The target is a DUF6891 domain-containing protein from Actinomycetes. Its site includes a helical stretch from Arg115 to Ala124, the loop running on to Ala130, the strand residues Tyr133 and Tyr154, and loops around Phe157 and Arg189.

Target sequence: MGIRTGLDPAGLGHPRAPLPLELDQDEREKLDARIREAISSGYATRAQLIEIAVSGDRRPVSPEQARRLVDRLWLERVEEQASWKGETDPERLSRAFATLEAAGITARENFACCRTCGQAEIGAAGSPDARGYVYFHRQHTDRATAGHGLTLLYGGFDDSSGTTASVGREIVAALEQTGLSVEWNGDPRQTIAVVPLDWRKRLIG

Starting minibinder: PIPPPFQNFPWFDDDENDPYANEEAEAAEAMFREHPDPELEQELEEALEYKRQGGSPFMYLQMLLALLMRRQRRQRQRRHHHQ

The two are predicted to dock like this:
Amino acid sequence: MGIRTGLDPAGLGHPRAPLPLELDQDEREKLDARIREAISSGYATRAQLIEIAVSGDRRPVSPEQARRLVDRLWLERVEEQASWKGETDPERLSRAFATLEAAGITARENFACCRTCGQAEIGAAGSPDARGYVYFHRQHTDRATAGHGLTLLYGGFDDSSGTTASVGREIVAALEQTGLSVEWNGDPRQTIAVVPLDWRKRLIG
Amino acid sequence: PIPPPFQNFPWFDDDENDPYANEEAEAAEAMFREHPDPELEQELEEALEYKRQGGSPFMYLQMLLALLMRRQRRQRQRRHHHQ
Repeated sequence: MGIRTGLDPAGLGHPRAPLPLELDQDEREKLDARIREAISSGYATRAQLIEIAVSGDRRPVSPEQARRLVDRLWLERVEEQASWKGETDPERLSRAFATLEAAGITARENFACCRTCGQAEIGAAGSPDARGYVYFHRQHTDRATAGHGLTLLYGGFDDSSGTTASVGREIVAALEQTGLSVEWNGDPRQTIAVVPLDWRKRLIG
Repeated sequence: PIPPPFQNFPWFDDDENDPYANEEAEAAEAMFREHPDPELEQELEEALEYKRQGGSPFMYLQMLLALLMRRQRRQRQRRHHHQ
């Protein structure tokens, strides 16, 4: 584990760095909730979760303490997802995105933190020959994990509403072919929604 | 009221009431200040004029996002042609 930011001179060679178990109950509950929330999207790696735990503004924990907490909560989620049968909706979404990428539409999941960053960055992603794009950002992911469906941002790369509408139709077709339910009225000025959506995204790793 | 360079850029009407549009627009403006682009200078000025005339923060944000995407695609296309 490449946790170098959690070490400080006082913690080097000192085995008694504060542990999550030494936090008071309120602090432990808040830290647990933050890590569980980060786990719920299914996109966070263990390293990212450890970084979240170590980077607390008010209560630094050692990398080893963070690793123990993350391992426990990760295993709880692994046990939960063992009961999920068959292909899940996020897996169907990923399969549709792979189809779109192969068809010349840059497709990205949990891409960027927000619309501004996503729009600034999506033009550099994928093939230079791509005709268009589709993505959702972290705030869209947060809404999906909360049970509110998934919003997709999309468009053509050529400043044409006709191309954007064609890309939208391909997106809807790809999603529906995986069995997902899609709401879109065909208007290139309206987002595409995947609703209903059961956000059972299996952790990788 | 929408300036010609922006009339065909895709934007999404269902987000017109975004309470964070001003903050997002400030972030996009900062990207242009950090990396000025002479080829987009005229269109950026048209977007700024729309804002100065009291245009909606949401539409102003969409104009800035259109310019960011054009810059990125142009840079990728130039890099692609040099390969």

The binder has 83 residues, so any residue numbered above 100 belongs to the target. At the start, the binder's third helix lies against the helical stretch and the loop after it, while its N-terminal loop reaches toward Arg189. All structures here are computed, and so is every verdict on whether a change strengthens, weakens or maintains binding. Each step modifies the incumbent, the best design so far, and is compared with it.

## Step 1: Positions 11 and 12

W11N/F12Y, in the N-terminal loop, leaves the design about as likely to bind, by the model. Trp11 rested against the target's Arg189, and Phe12 against Leu153, Tyr154 and residues 189–191. Asn11 takes over much of that patch and hydrogen-bonds to the backbones of Tyr154 and Pro188, while Tyr12 pairs backbone to backbone with Arg189. The loop seems to exchange one set of contacts for an equivalent one. The incumbent stays.

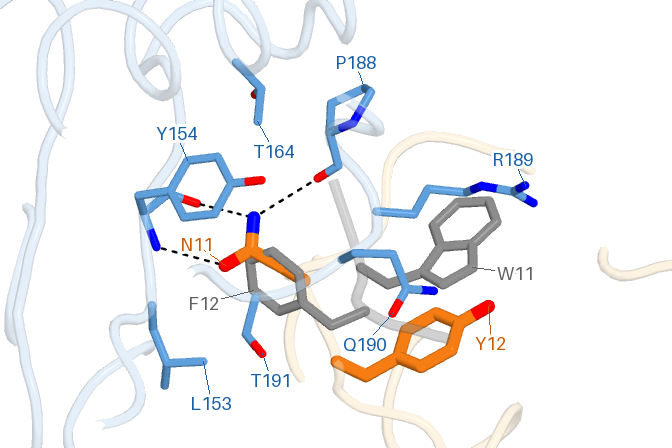
W11N/F12Y near Tyr154 and Arg189, with old side chains gray, new ones orange and target residues blue. Each close-up shows one of several predicted models, with close polar atoms joined by dashes; the discussion ignores those that don't recur across predictions.

## Step 2: Position 20

Y20N makes no real difference by the score and is not kept. Neither the aromatic ring nor the small amide holds a steady contact with the target from this loop position. Elsewhere, the binder's Arg70 stops packing against Asp159, at no evident cost.

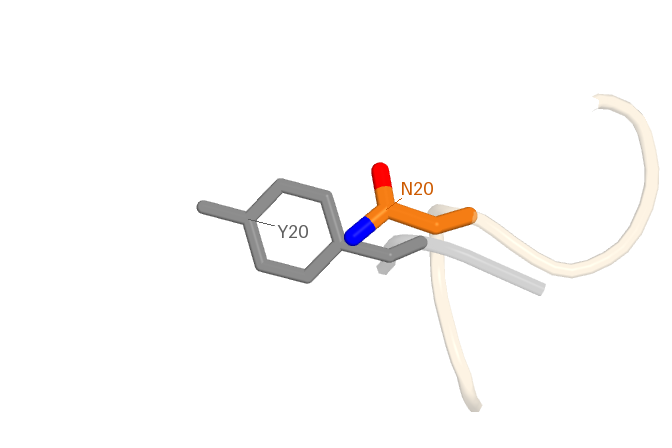
Y20N, with no target residue near enough to draw.

## Step 3: Positions 24, 65 and 76

With E24Y/L65M/R76G, the design is far less likely to bind, by the model, and is discarded. Glu24, in the first helix, only brushed Thr116. In the third helix, Leu65 lay against Arg115, Thr116 and Gln119, and Arg76 hydrogen-bonded to the backbone of Gly123 and residues 125–127. The variant cannot be placed reliably. Glycine removes Arg76's side chain and tends to destabilize helices, making it a plausible but unproven cause.

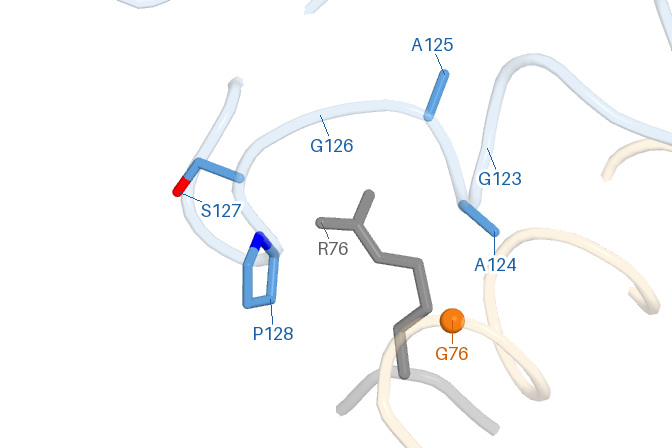
R76G beside target residues Gly123 to Pro128.

## Step 4: Positions 10, 70 and 76

P10A/R70M/R76K is inferior by the score, and the incumbent stands. Pro10, in the loop, touched Thr164, and Arg70, in the third helix, formed a salt bridge with Asp159. Methionine cannot make that bridge, and lysine at 76 keeps the charge but offers fewer hydrogen-bond donors than arginine. With no dependable structure for the variant, these effects cannot be separated.

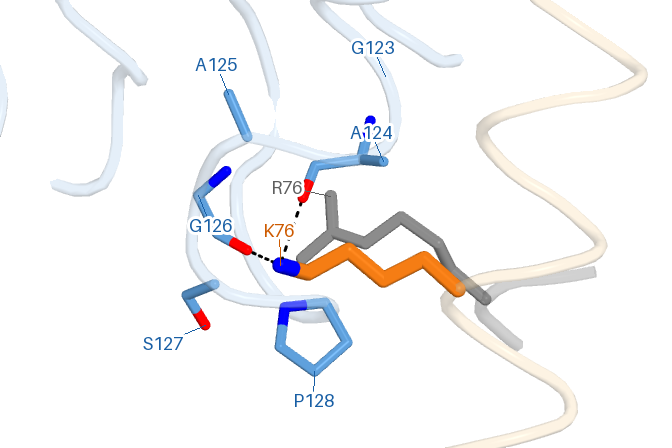
R76K next to the target segment from Gly123 to Pro128.

## Step 5: Positions 9 and 12

The loop substitutions F9I/F12E make the design more likely to bind, by the model, and it becomes the incumbent. The binder shifts on the target. Ile9 settles against Gln119, which Phe9 only grazed. Glu12 leaves the patch that Phe12 occupied, forming a salt bridge with Arg143, a hydrogen bond to His140 and a contact with Thr151. Pro10 now meets Tyr154, Gln190 and Thr191. An acid suits the basic Arg143, but the gain may come from either substitution or from the rearrangement.

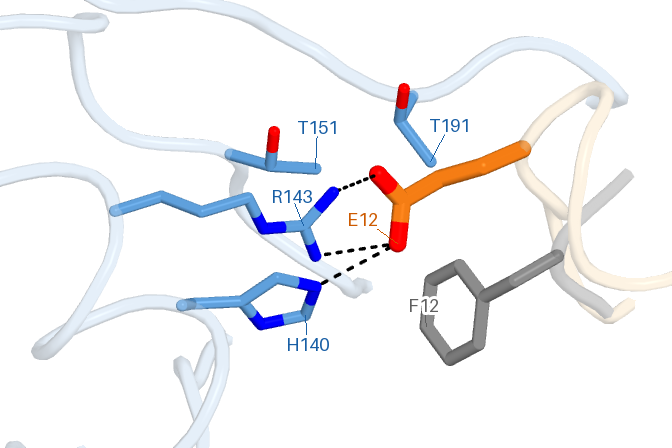
F12E with His140, Arg143, Thr151 and Thr191, the old binder laid onto the new pose.

## Step 6: Positions 65 and 70

By the score, L65K/R70K is greatly inferior, and it is dropped. In the third helix, Leu65 sat against Thr116 and Gln119, and Arg70 paired with Asp159. No trustworthy arrangement emerges for the variant. Lysine at 65 puts a positive charge into a packing position near the target's Arg115, which may be costly, while lysine at 70 may pair less well with the acid.

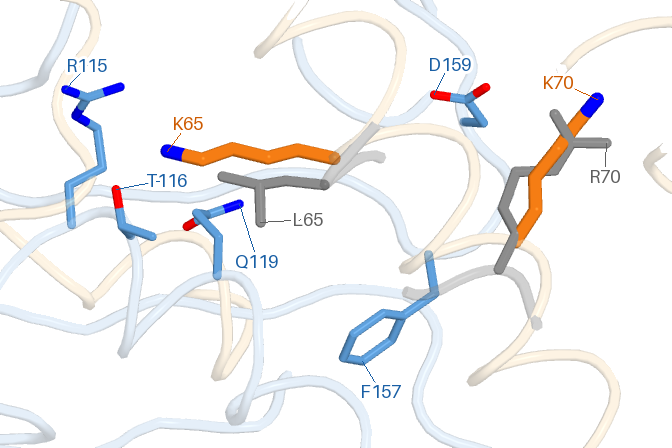
L65K/R70K near Arg115, Thr116, Gln119 and Asp159, the variant laid onto the earlier design's pose.

## Step 7: Position 24

E24D, in the first helix, is superior by the score and is carried forward. Glu24 both touched and hydrogen-bonded to Thr116. Asp24 keeps the contact without that bond, and the binder's Asn8 gains a backbone hydrogen bond to Thr164. The shorter acid may let the binder seat more comfortably, though the local contacts alone do not explain the gain.

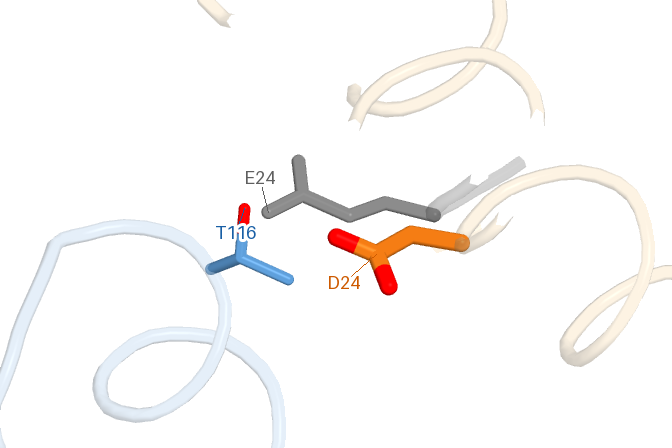
E24D beside the target's Thr116.

## Step 8: Position 13

After D13F, the design is much less likely to bind, by the model, so the incumbent stays. In the incumbent's loop, Asp13 has no lasting contact, and Phe13 only skims Arg189. The binder shifts: Asp18 and Asp24 gain salt bridges with Arg115, but Asn8 loses its hydrogen bonds to Asp159 and Thr164, and Pro10 its backbone bond to Arg115. The new ion pairs apparently do not make up for the displacement.

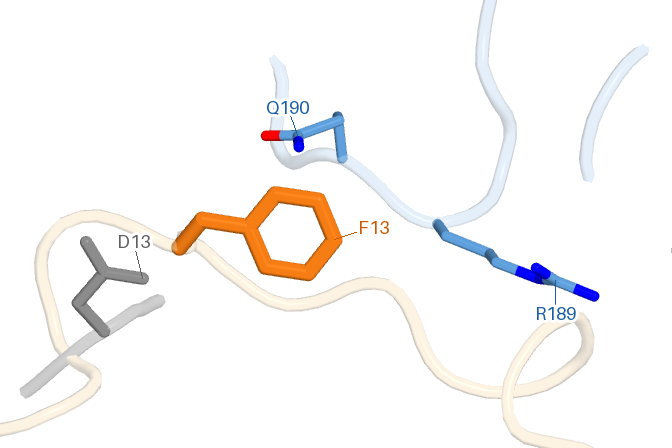
D13F near the target's Arg189 and Gln190.

## Step 9: Position 11

W11F is level with the incumbent by the score and is not adopted. The smaller ring gives up tryptophan's packing against Arg189, but the backbone-to-backbone hydrogen bond with that residue survives. In this version of the loop, the main chain seems to matter more than the size of the ring.

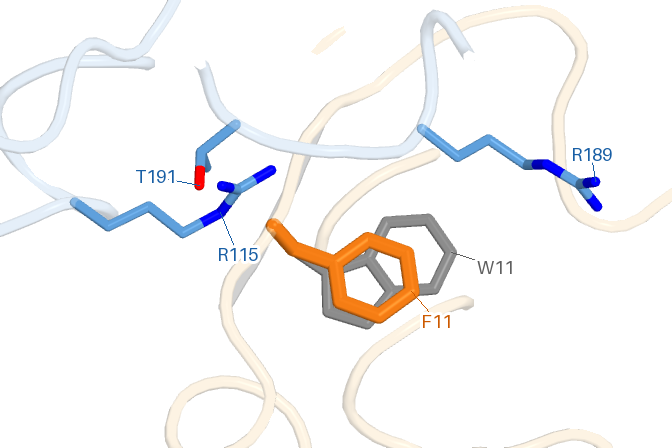
W11F with Arg115, Arg189 and Thr191.

## Step 10: Positions 69, 76 and 77

The third-helix variant M69L/R76W/Q77V is neither more nor less likely to bind, by the model, and the incumbent remains. Leu69 meets Tyr133 and Phe157 as methionine did, as befits a similar nonpolar side chain. Trp76 still lies against Ala124 and Pro128 and bonds to the backbone of Gly126, but loses arginine's bonds to Gly123 and Ala125. Val77 replaces a hydrogen bond to Pro128's backbone with packing. Added nonpolar contacts, including new ones from the binder's Phe6 and Ile9, may offset the polar losses.

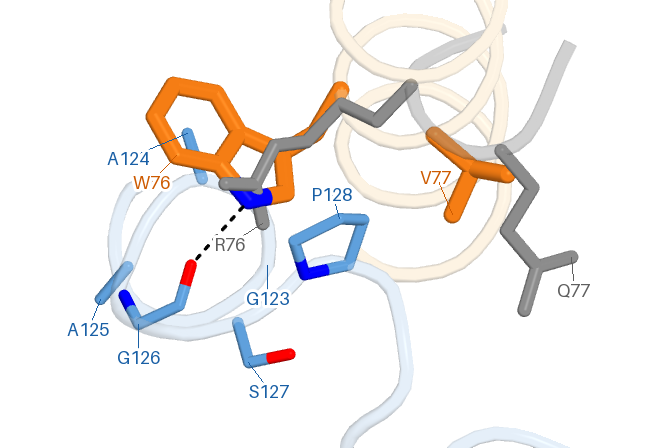
R76W/Q77V along target residues Gly123 to Pro128.

## Step 11: Positions 61 and 69

L61F/M69N, also in the third helix, proves far inferior by the score and is set aside. Leu61 hardly reached Thr116, whereas Met69 nestled against Tyr133 and Phe157. The variant's position on the target is uncertain. A short, polar asparagine is probably a poor partner for these aromatic rings, although the added bulk at 61 could also contribute.

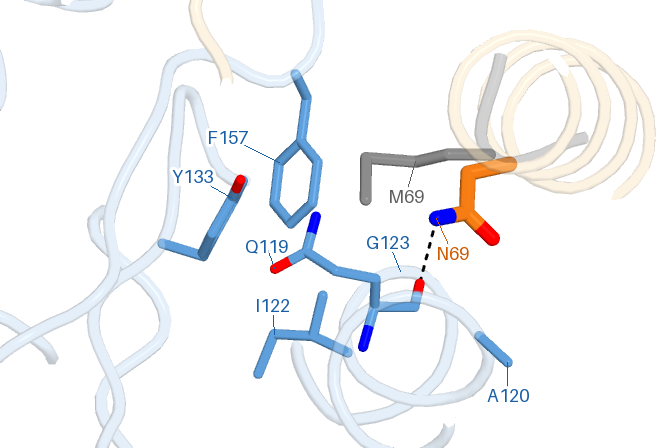
M69N with Gln119, Gly123, Tyr133 and Phe157.

## Step 12: Positions 12 and 13

E12N/D13F leaves the design far less likely to bind, by the model, and is not retained. Loop residue 12 gives up its salt bridge to Arg143 and hydrogen bond to His140. As asparagine it moves to Tyr154 and residues 189–191, bonding to Tyr154's backbone. Phe13 makes only glancing contacts where aspartate had no steady ones. The binder shifts, as with D13F alone, so the lost salt bridge need not be the cause.

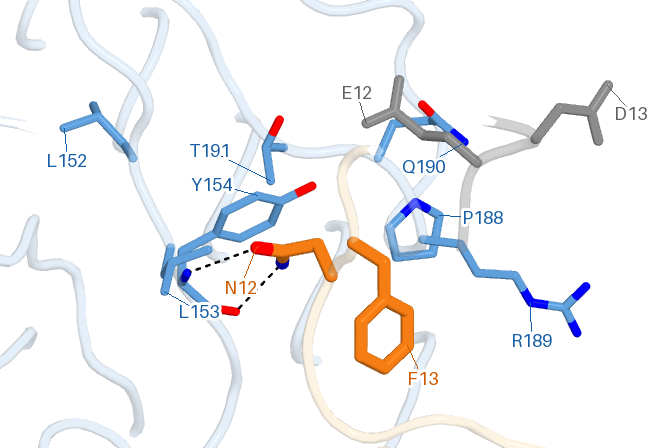
E12N/D13F near Tyr154 and Pro188 to Thr191, the old binder laid onto the new pose.

## Step 13: Positions 11, 69 and 76

The score rates W11L/M69Y/R76Y as much inferior, leaving the incumbent in place. The substitutions alter the loop residue touching Arg189 and the helix residues facing Tyr133, Phe157 and the backbone around Gly126. No convincing complex is predicted. Since position 76 accepted tryptophan in step 10, an aromatic ring there is not sufficient explanation. Tyrosine may be too bulky or rigid at 69, but that substitution is not tested alone.

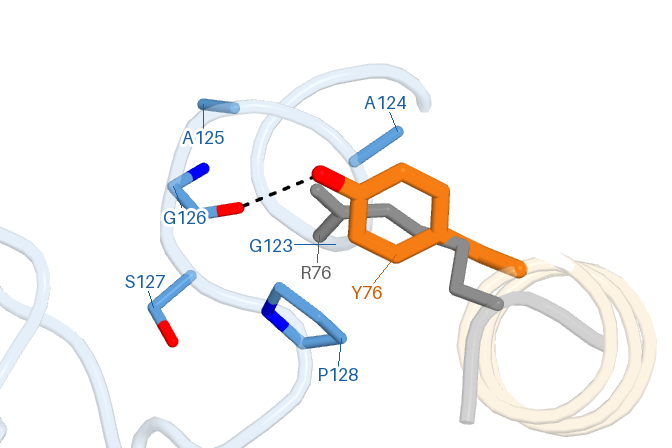
R76Y against target residues Gly123 to Pro128.

## Step 14: Positions 12, 13 and 20

With the loop substitutions E12N/D13F/Y20N, the design is more likely to bind, by the model, and becomes the incumbent. Asn12 loses the Arg143 salt bridge and only brushes Thr191, while positions 13 and 20 lack steady contacts both before and after. Elsewhere, Asn8 trades its contacts with Asp159, Ser160 and Thr164 for Pro188, Pro10 reaches Thr164, and Asp18 hydrogen-bonds to Thr116.

Only Y20N separates this design from that of step 12, yet it was neutral in step 2. Its effect therefore depends on the rest of the sequence, perhaps through the shape of the loop. Direct contacts do not account for it.

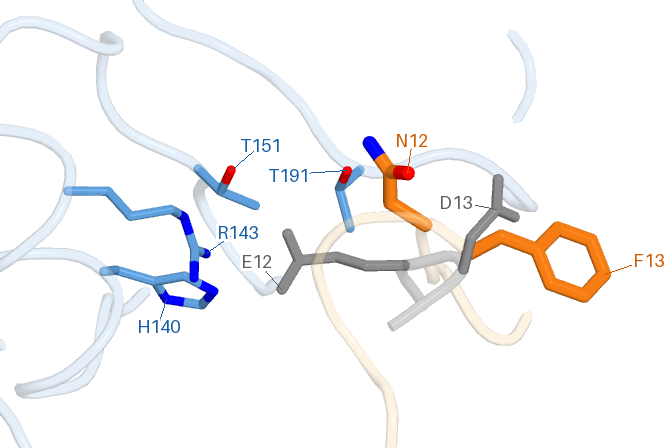
E12N/D13F with His140, Arg143, Thr151 and Thr191.

## Step 15: Position 11

W11F, made in the new incumbent, is far inferior by the score and is discarded. Trp11 held a backbone hydrogen bond with Arg189, whereas Phe11 moves over to Arg115 and Gln119. As the binder shifts, Asn12 takes up Tyr154, Pro10 loses both Tyr154 and its bond to Arg115, and Asn8 leaves Pro188. The same substitution was neutral in step 9, suggesting that the altered loop relies more on tryptophan to stay in register.

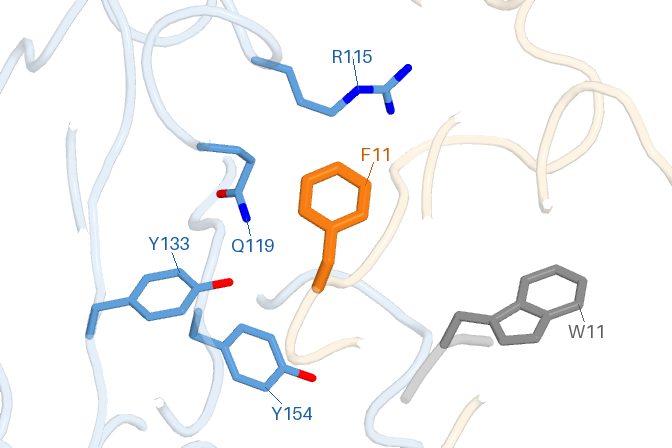
W11F with Arg115, Gln119, Tyr133 and Tyr154, the old binder laid onto the new pose.

## Step 16: Positions 15 and 16

By the model, D15N/E16D makes the design much less likely to bind, and it is dropped. Neither original loop residue touches the target consistently, and Asn15 and Asp16 only graze Arg143 and Arg115, respectively. Removing a negative charge near these arginines might weaken longer-range attraction, but the contacts offer no clear reason for so large a loss.

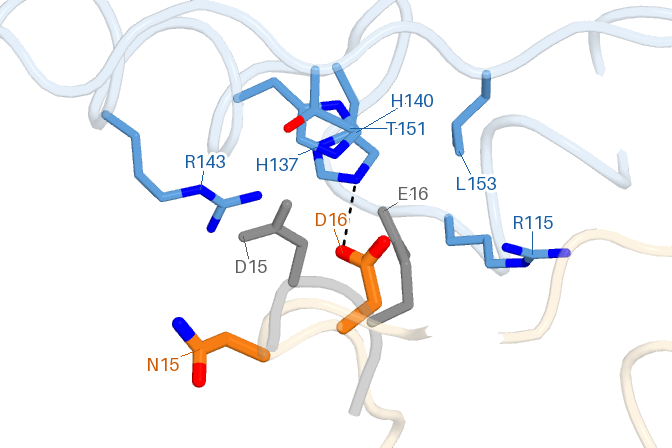
D15N/E16D near Arg115, His137, His140 and Arg143.

## Step 17: Positions 16 and 70

E16D/R70L is greatly inferior by the score, so the incumbent is unchanged. Glu16, in the loop, had no regular partner, while Arg70, in the third helix, lay against Asp159. The variant has no well-defined placement. Leucine cannot complement an acidic neighbor, but E16D was also part of the loss in step 16, so either substitution could be responsible.

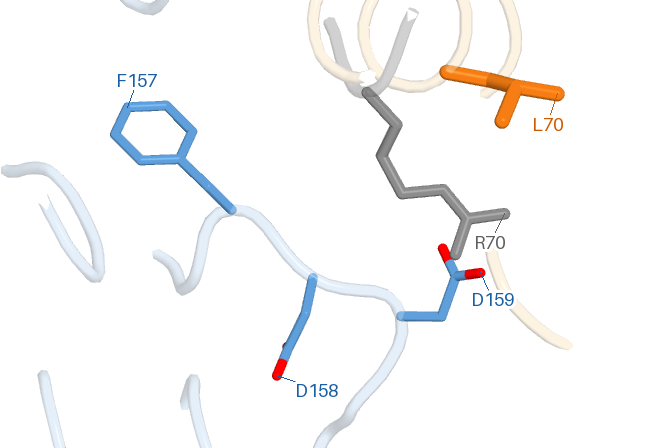
R70L beside Phe157, Asp158 and Asp159.

## Step 18: Positions 12, 18 and 73

N12Q/D18N/R73K yields a design far less likely to bind, by the model, and is not kept. The binder adopts a different pose. In the loop, Gln12 swaps a slight contact with Thr191 for a backbone hydrogen bond to Arg115, and Asn18 loses aspartate's bond to Thr116. In the third helix, Arg73 bonded to the backbones of Gly123, Ser127, Pro128 and Ala130 and lay against Phe157, whereas Lys73 only skims Asp158. Lysine probably cannot reproduce the guanidinium group's network, though the other substitutions may share the blame.

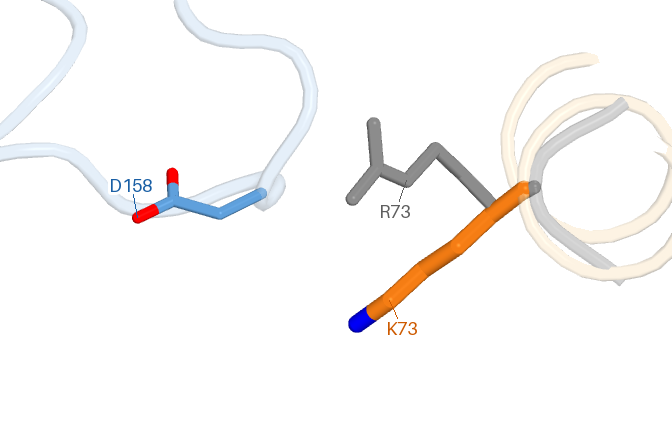
R73K near Asp158, the old binder laid onto the new pose.

## The resulting design

The best design is that of step 14, which differs from the start by F9I/F12N/D13F/Y20N/E24D. It is far superior to the start by the score, and its interface is predicted with confidence.

Final sequence: PIPPPFQNIPWNFDDENDPNANEDAEAAEAMFREHPDPELEQELEEALEYKRQGGSPFMYLQMLLALLMRRQRRQRQRRHHHQ

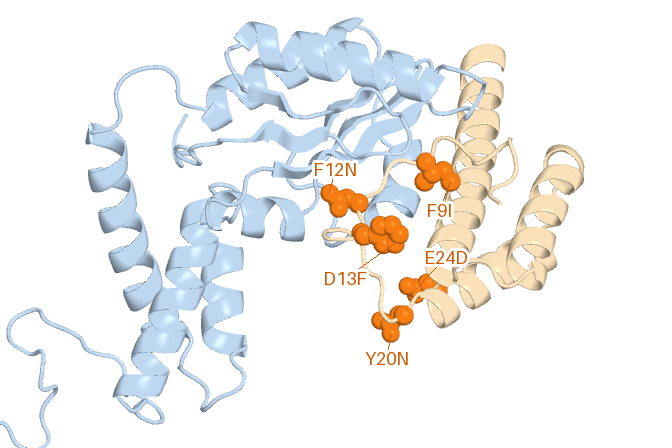
The whole final complex, with the target pale blue, the binder pale orange and side chains that differ from the start as orange spheres.

The predictions favor keeping the third helix as the core of the interface. Phe58 and Gln62 meet the target's Arg115, Leu65 covers Thr116, Gln119 and Ala120, and Met69 fits against Tyr133 and Phe157. Leucine is the supported choice at 65, and methionine or leucine at 69. Further along, Gln72, Arg73, Arg76 and Gln77 hydrogen-bond to the target backbone between Gly123 and Ala130, His80 rests against Pro128, and His81 bonds to Asp129. This stretch appears to suit long hydrogen-bond donors, especially arginine at 73, although tryptophan at 76 is tolerated in one combination. Arg70 is best retained beside Asp159. Variants with lysine or methionine at 65, asparagine or tyrosine at 69, glycine, lysine or tyrosine at 76, or a replacement for either Arg70 or Arg73 all fare worse, though always alongside other substitutions.

Outside that helix, the predictions favor aspartate over glutamate at 24, next to Thr116, and a loop that holds Pro10 against Tyr154 and Trp11's backbone against Arg189, with Asp18 bonded to Thr116. Asp15 and Glu16 are safest left alone, and Phe13 is favored only together with Asn12 and Asn20. A result obtained in one version of this loop should not be assumed for another, since even residues without steady target contacts can change predicted binding greatly.